Side chains at the interface of a minibinder for GroES

A tyrosine on a loop, flanked by a lysine and followed closely by a strand open to backbone pairing, marks the site considered here on GroES, the bacterial co-chaperonin of GroEL. All structures and outcomes below are computed, with effects on binding inferred from models of the complex and never measured.

The target sequence is MMADKLNVTPLHDRVIVKPAPAEEKTSSGLIIPDTAKEKPQRGTVVAAGPGKKDEPVTVKEGDTVLYGKYAGTEIQIDGNDYLIMRESDILAIV

The 87-residue starting binder is SDADLFLSKAVARLVMRVLNEIEEKTGAGVREKLTIVNGKKRFDLIIFKEDESEETIKKVKKIFEKYINKNSEVIDDGDELIWRVYD

Co-folded model of the target and the binder:
Amino acid sequence: MMADKLNVTPLHDRVIVKPAPAEEKTSSGLIIPDTAKEKPQRGTVVAAGPGKKDEPVTVKEGDTVLYGKYAGTEIQIDGNDYLIMRESDILAIV
Amino acid sequence: SDADLFLSKAVARLVMRVLNEIEEKTGAGVREKLTIVNGKKRFDLIIFKEDESEETIKKVKKIFEKYINKNSEVIDDGDELIWRVYD
């Protein structure tokens, strides 16, 4: 499990996501429609911020999520690629 | 963009100017990436060529080239077009 402790705590409504490994069209085998300019990607939440006043973040560590291809900023931590994004960039929990 | 989360005020402002011009003039999708290279921050704005028309790629490249300075560069390889800045 690569969801070990990153020395990065997201602020407010930000979430750190580990993208799923590149797979040969296995995600398309789940019949995810590719009808938008944004192609959904799958990943696992590895850290989530505490939210804003009266608006807690609803995703949590361990959740599998879908997000847009261009969401967030890619960062490399200890040789691993992660994305930091706002919760609103997350399309769904699956 | 979270450029101001990672970068100095001046560099973040430059990144936002580039991003805003790309959005306004082309609408292209832009991937942002931060890498640490020898203790220095490297921030990339990346266009995936597979997602854009040849016309859009040319427009973005002209915009990226407008923003080249002593701490930035444009990289154009087979799959990606990148504007890279160091901070």

The binder's first strand pairs with the target strand at E74, while its first helix meets target R14, I75 and I84. Substitutions always refer to the binder, and each mutant is built on and compared with the current lead, initially the starting design.

The first mutant is E32R/V37K. Binder E32 hydrogen-bonds to and packs against target T73 and pairs with the E74 backbone, while V37 has no lasting contact. As far as predicted binding goes, the pair is beneficial and becomes the current lead. R32 keeps the pairing, lies across G72 and T73 and hydrogen-bonds to the G72 backbone, while the new lysine grazes target D78. The strand pairing also extends to target Q76. Either substitution could contribute.

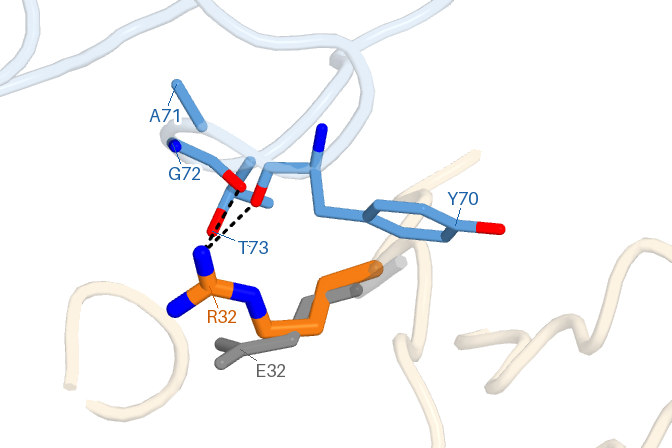
E32R beside target Y70, A71, G72 and T73, with the old side chain gray, the new one orange and target residues blue. Only one of the repeated predictions is pictured each time, with dashes for its possible hydrogen bonds; some don't hold up in repeat predictions, and the text doesn't count them.

R32Q replaces the arginine lying across target G72 and T73. Our calculations indicate that it strongly disfavors complex formation. Glutamine retains the T73 packing and strand pairing but loses G72, suggesting that arginine's reach and its ability to donate hydrogen bonds to backbone carbonyls matter here.

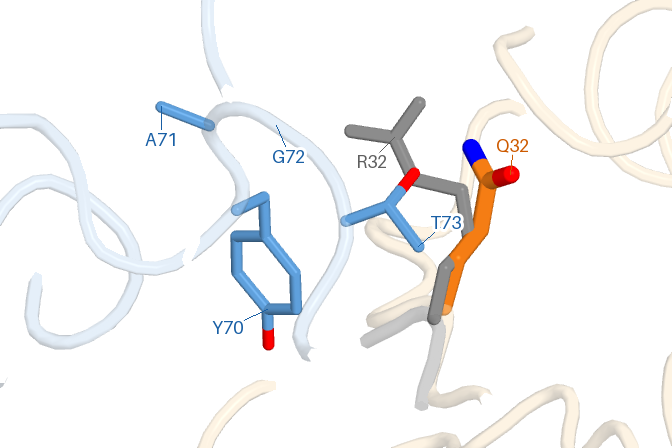
R32Q with target Y70, A71, G72 and T73.

R32Q/N38S combines that substitution with one at binder N38, which has a backbone hydrogen bond to target D78. The binder is predicted to hold the target far more loosely than the current lead does. The G72 contacts again disappear, and S38 has no stable partner. R32Q alone could account for a loss of this size.

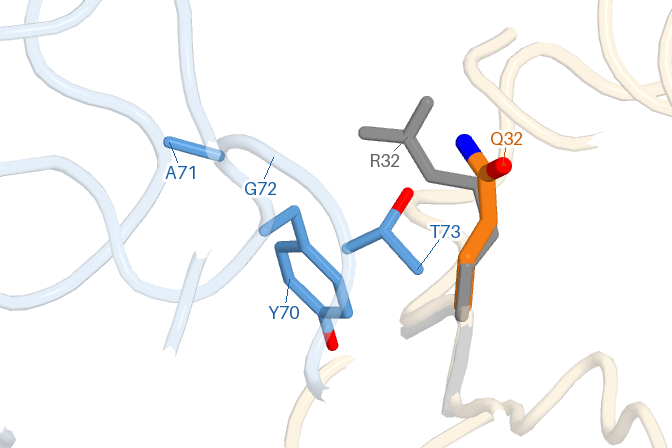
R32Q, from R32Q/N38S, with target Y70 through T73.

N38S alone tests the residue bonded to target D78 with R32 in place. The expected affinity is on a par with the current lead's, which is retained. Serine keeps the backbone hydrogen bond, so the asparagine side chain appears dispensable.

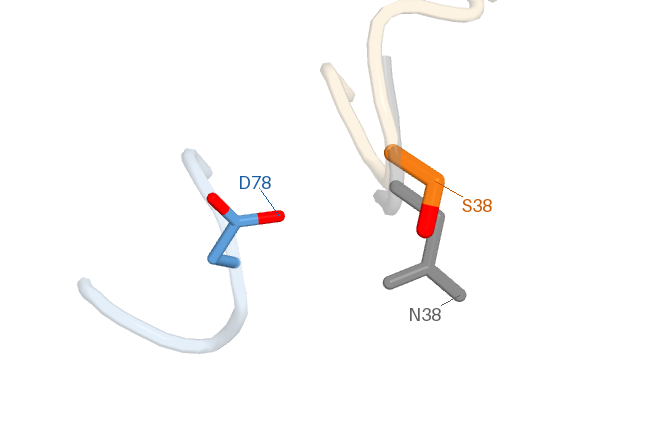
N38S with target D78.

G29K adds a side chain to a binder loop that only brushes target K37 and Y70. For modelled binding, the substitution is beneficial, and it is carried forward. K29 packs against target Y70 and E38 and forms a salt bridge with the latter, although binder E52 loses its bridge to target K37. The lysine probably occupies surface that glycine leaves uncovered.

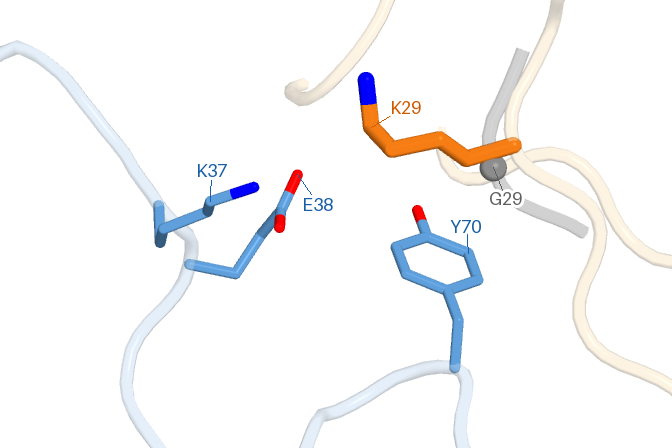
G29K with target K37, E38 and Y70.

K33L/I36S alters the pairing strand. Binder K33 packs against target E74 and Q76 and forms a salt bridge with E74, while I36 pairs with the Q76 and D78 backbone and rests on I77. The calculations indicate that complex formation is strongly disfavored. No reliable bound arrangement emerges, so new contacts cannot be described, and this mutant alone cannot show which substitution is responsible.

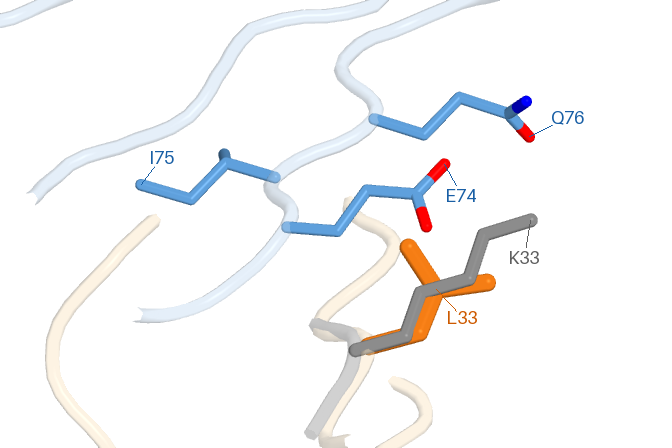
K33L overlaid on the current lead's pose, with target E74, I75 and Q76.

K29R exchanges the lysine that contacts target E38 and Y70. The binder is predicted to hold on about as tightly as before, and lysine stays. Arginine preserves the salt bridge and tyrosine packing, as might be expected of another long, basic side chain.

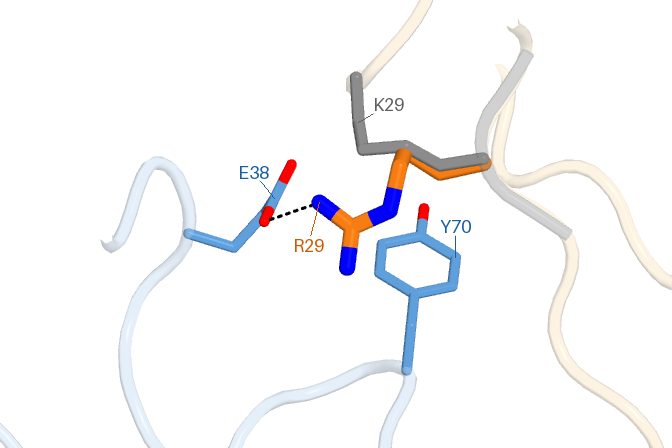
K29R with target E38 and Y70.

R31N shortens a binder residue that hydrogen-bonds to the target backbone at K69 and A71, packs against Y70 and forms a salt bridge with E74. The mutant shows a computed loss in affinity. Asparagine still touches Y70 and hydrogen-bonds to E74, but the backbone bonds vanish, as do the E74 salt bridges from binder positions 31 and 33. It is probably too short to span the loop and strand, and it lacks the charge.

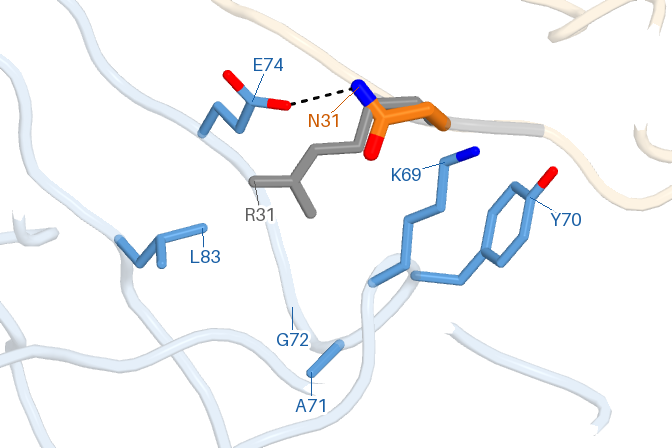
R31N with target K69, Y70, A71, G72 and E74.

E50K reverses the charge of a binder loop residue paired with target K69. In terms of predicted binding it is neutral, and it is not adopted. The salt bridge gives way to neighboring positive charges, so the contacts do not explain the tolerance, although binder D51 may suffice as a partner for K69.

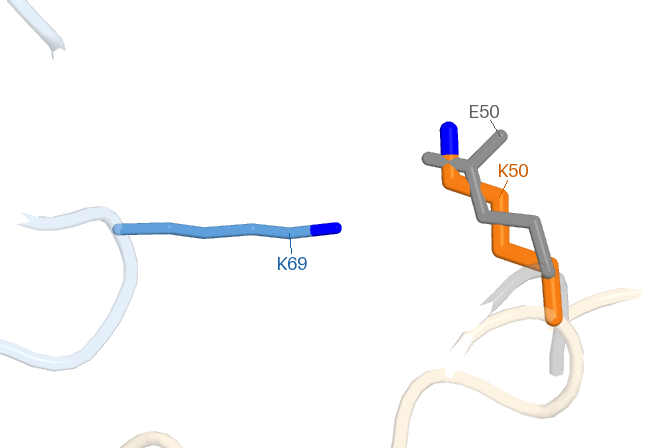
E50K with target K69.

F48D replaces an aromatic ring on the binder's second strand that rests against target K69 and Y70. Our calculations indicate that it favors complex formation, making this mutant the current lead. D48 packs against K69 and forms a salt bridge with it, and binder R31 gains K69 packing. Charge complementarity apparently outweighs the lost ring contact, along with the loss of binder K33's bridge to E74 and K29's packing against E38.

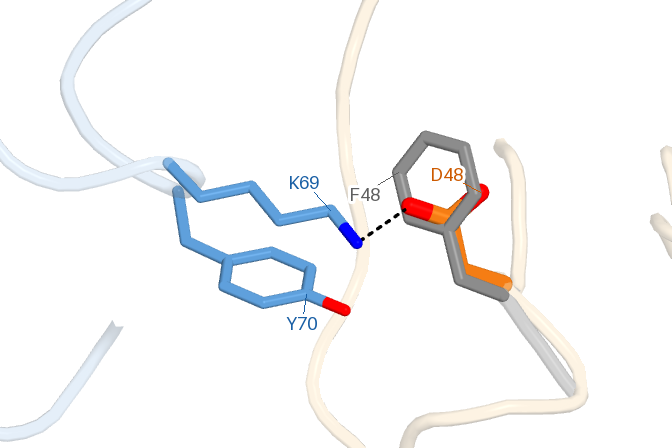
F48D with target K69 and Y70.

L5A/L34D changes binder L5, now only grazing target I84, and L34, which pairs with the E74 and Q76 backbone. The binder is predicted to hold the target much more loosely. A5 makes no lasting contact, and D34 keeps the pairing but lies against target I75. Binder D2 and F6 lose their packing against I84 and I75, and R32 loses a bond to the Y70 backbone. A carboxylate beside a hydrophobic residue is a plausible cost, but the substitutions are not separated.

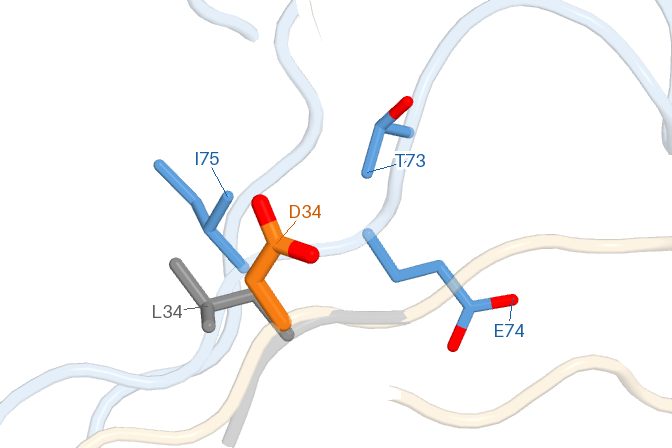
L34D, from L5A/L34D, with target T73, E74 and I75.

D51I removes a binder carboxylate that forms a salt bridge with target K69 and a hydrogen bond with Y70. Affinity is expected to fall below the current lead's. Isoleucine packs against target K37 and Y70, and binder D48 picks up a hydrogen bond to Y70, but E50 loses its K69 bridge. The added packing seemingly cannot replace the polar network.

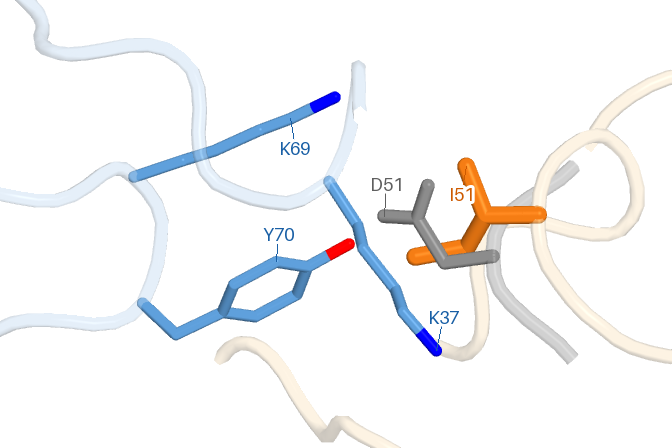
D51I with target K37, K69 and Y70.

R31A truncates the arginine that now packs against target K69 and Y70 and bridges to E74. As far as modelled binding goes, it is detrimental. Alanine keeps only the Y70 contact, and binder K33 regains its E74 salt bridge without making up the deficit. As with R31N, the result suggests a need for length and positive charge.

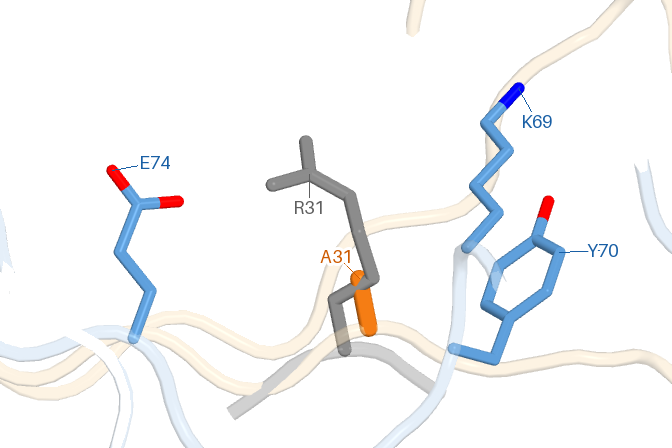
R31A with target K69, Y70 and E74.

F6M changes the binder helix residue packed against target V8 and I75. The calculations find it neutral toward complex formation, and phenylalanine stays. Methionine only skims V8, suggesting that close packing by the ring contributes little.

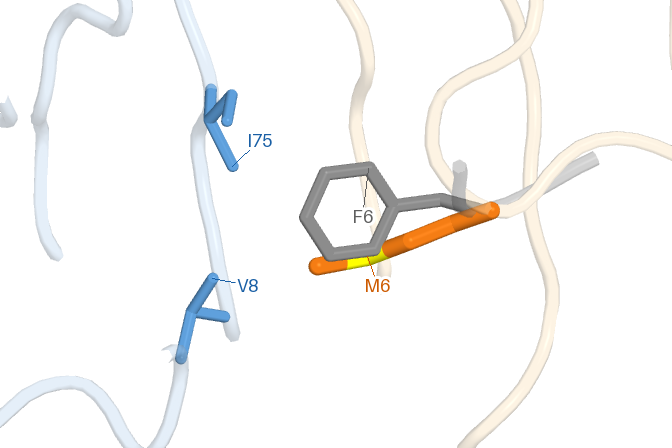
F6M with target V8 and I75.

A3N/V30I involves binder A3, which has no persistent contact, and V30, which brushes target Y70. The predicted hold is about as tight as that of the current lead, which stands. Neither position gains a contact. Binder D2 loses target R14 and I84, and F6 loses I75, again suggesting that these helix contacts are secondary.

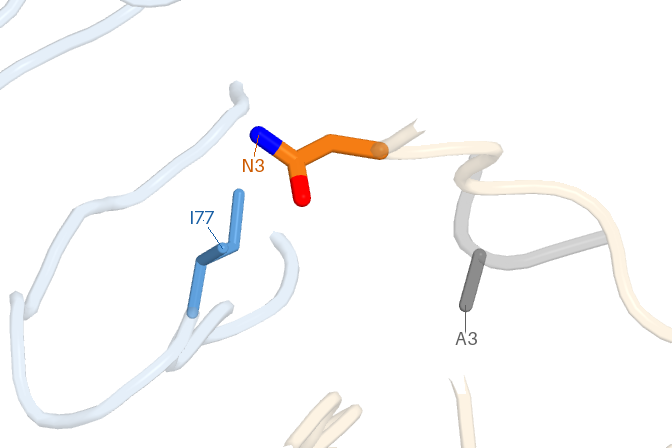
A3N with target I77, the current lead overlaid on the mutant's pose.

L19M/D48K changes binder L19, which makes no regular contact, and D48, the salt-bridge partner of target K69. The mutant is expected to lose affinity. M19 stays out of contact, K48 merely grazes Y70, and binder R31 and F43 lose their packing against K69 and T73. The charge reversal is the likelier cause, though it is not tested alone.

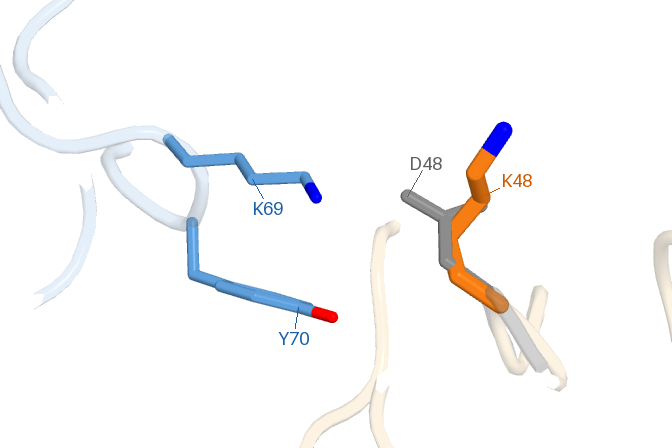
D48K, from L19M/D48K, with target K69 and Y70.

K29F replaces a lysine whose remaining steady contact is with target Y70. For predicted binding the substitution is neutral, and it is not kept. Phenylalanine packs against target K37 and Y70. Since lysine, arginine and phenylalanine all serve, reaching the tyrosine probably matters more than charge.

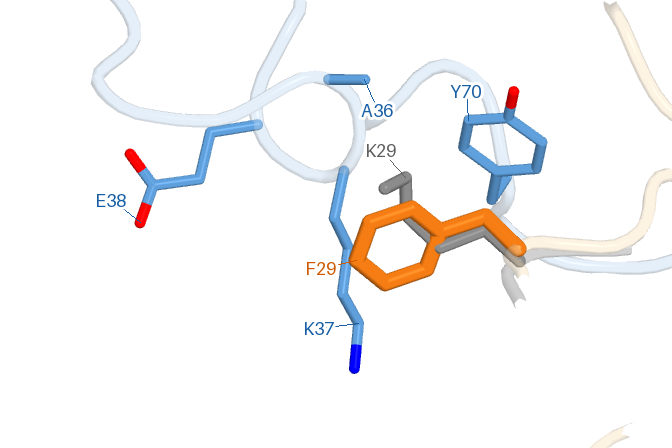
K29F with target A36, K37, E38 and Y70.

I36S alone changes the binder residue that rests on target I77 and pairs with Q76 and D78. Our calculations indicate no appreciable effect on complex formation, and the current lead stands. Serine loses the I77 packing but keeps the backbone bonds. This points to K33L, alone or in combination, as the source of the earlier double mutant's loss.

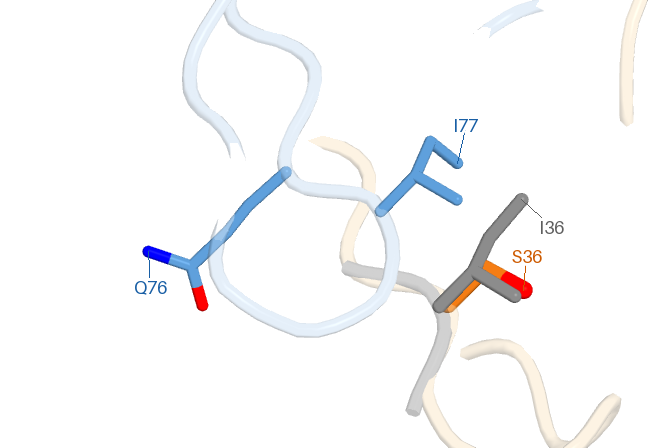
I36S with target Q76 and I77.

The best design overall carries G29K/E32R/V37K/F48D. It is predicted to bind far better than the starting design, with a confidently modelled interface.

Its sequence is SDADLFLSKAVARLVMRVLNEIEEKTGAKVRRKLTIKNGKKRFDLIIDKEDESEETIKKVKKIFEKYINKNSEVIDDGDELIWRVYD

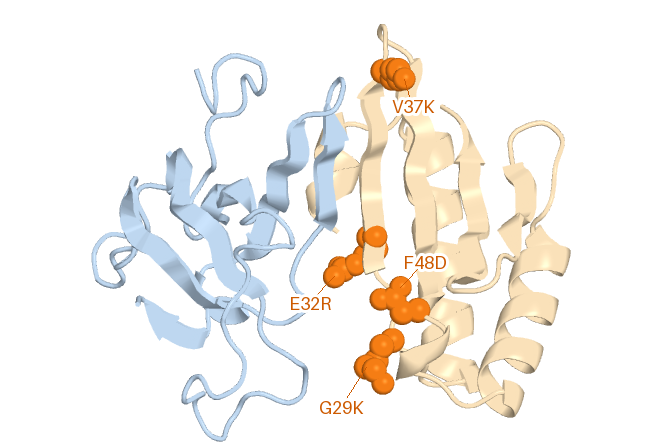
The final complex, with the target pale blue, the binder pale orange and the side chains that differ from the start as orange spheres.

The predictions favor a binder that pairs with the target backbone from E74 to D78 and surrounds the K69 to G72 loop with complementary side chains. Arginine suits binder position 32, reaching the backbone of Y70 and G72, and position 31, linking the loop to E74. Aspartates at binder positions 48 and 51 complement target K69, with D51 also bonding to Y70, and position 29 benefits from a side chain large enough to reach that tyrosine. Binder positions 6, 36, 38 and 50 tolerate the replacements tried. The models argue against shortening either arginine or making position 51 hydrophobic. With less certainty, since the evidence comes from double mutants, they also argue against lysine at 48, leucine at 33, and an acid at 34 beside target I75.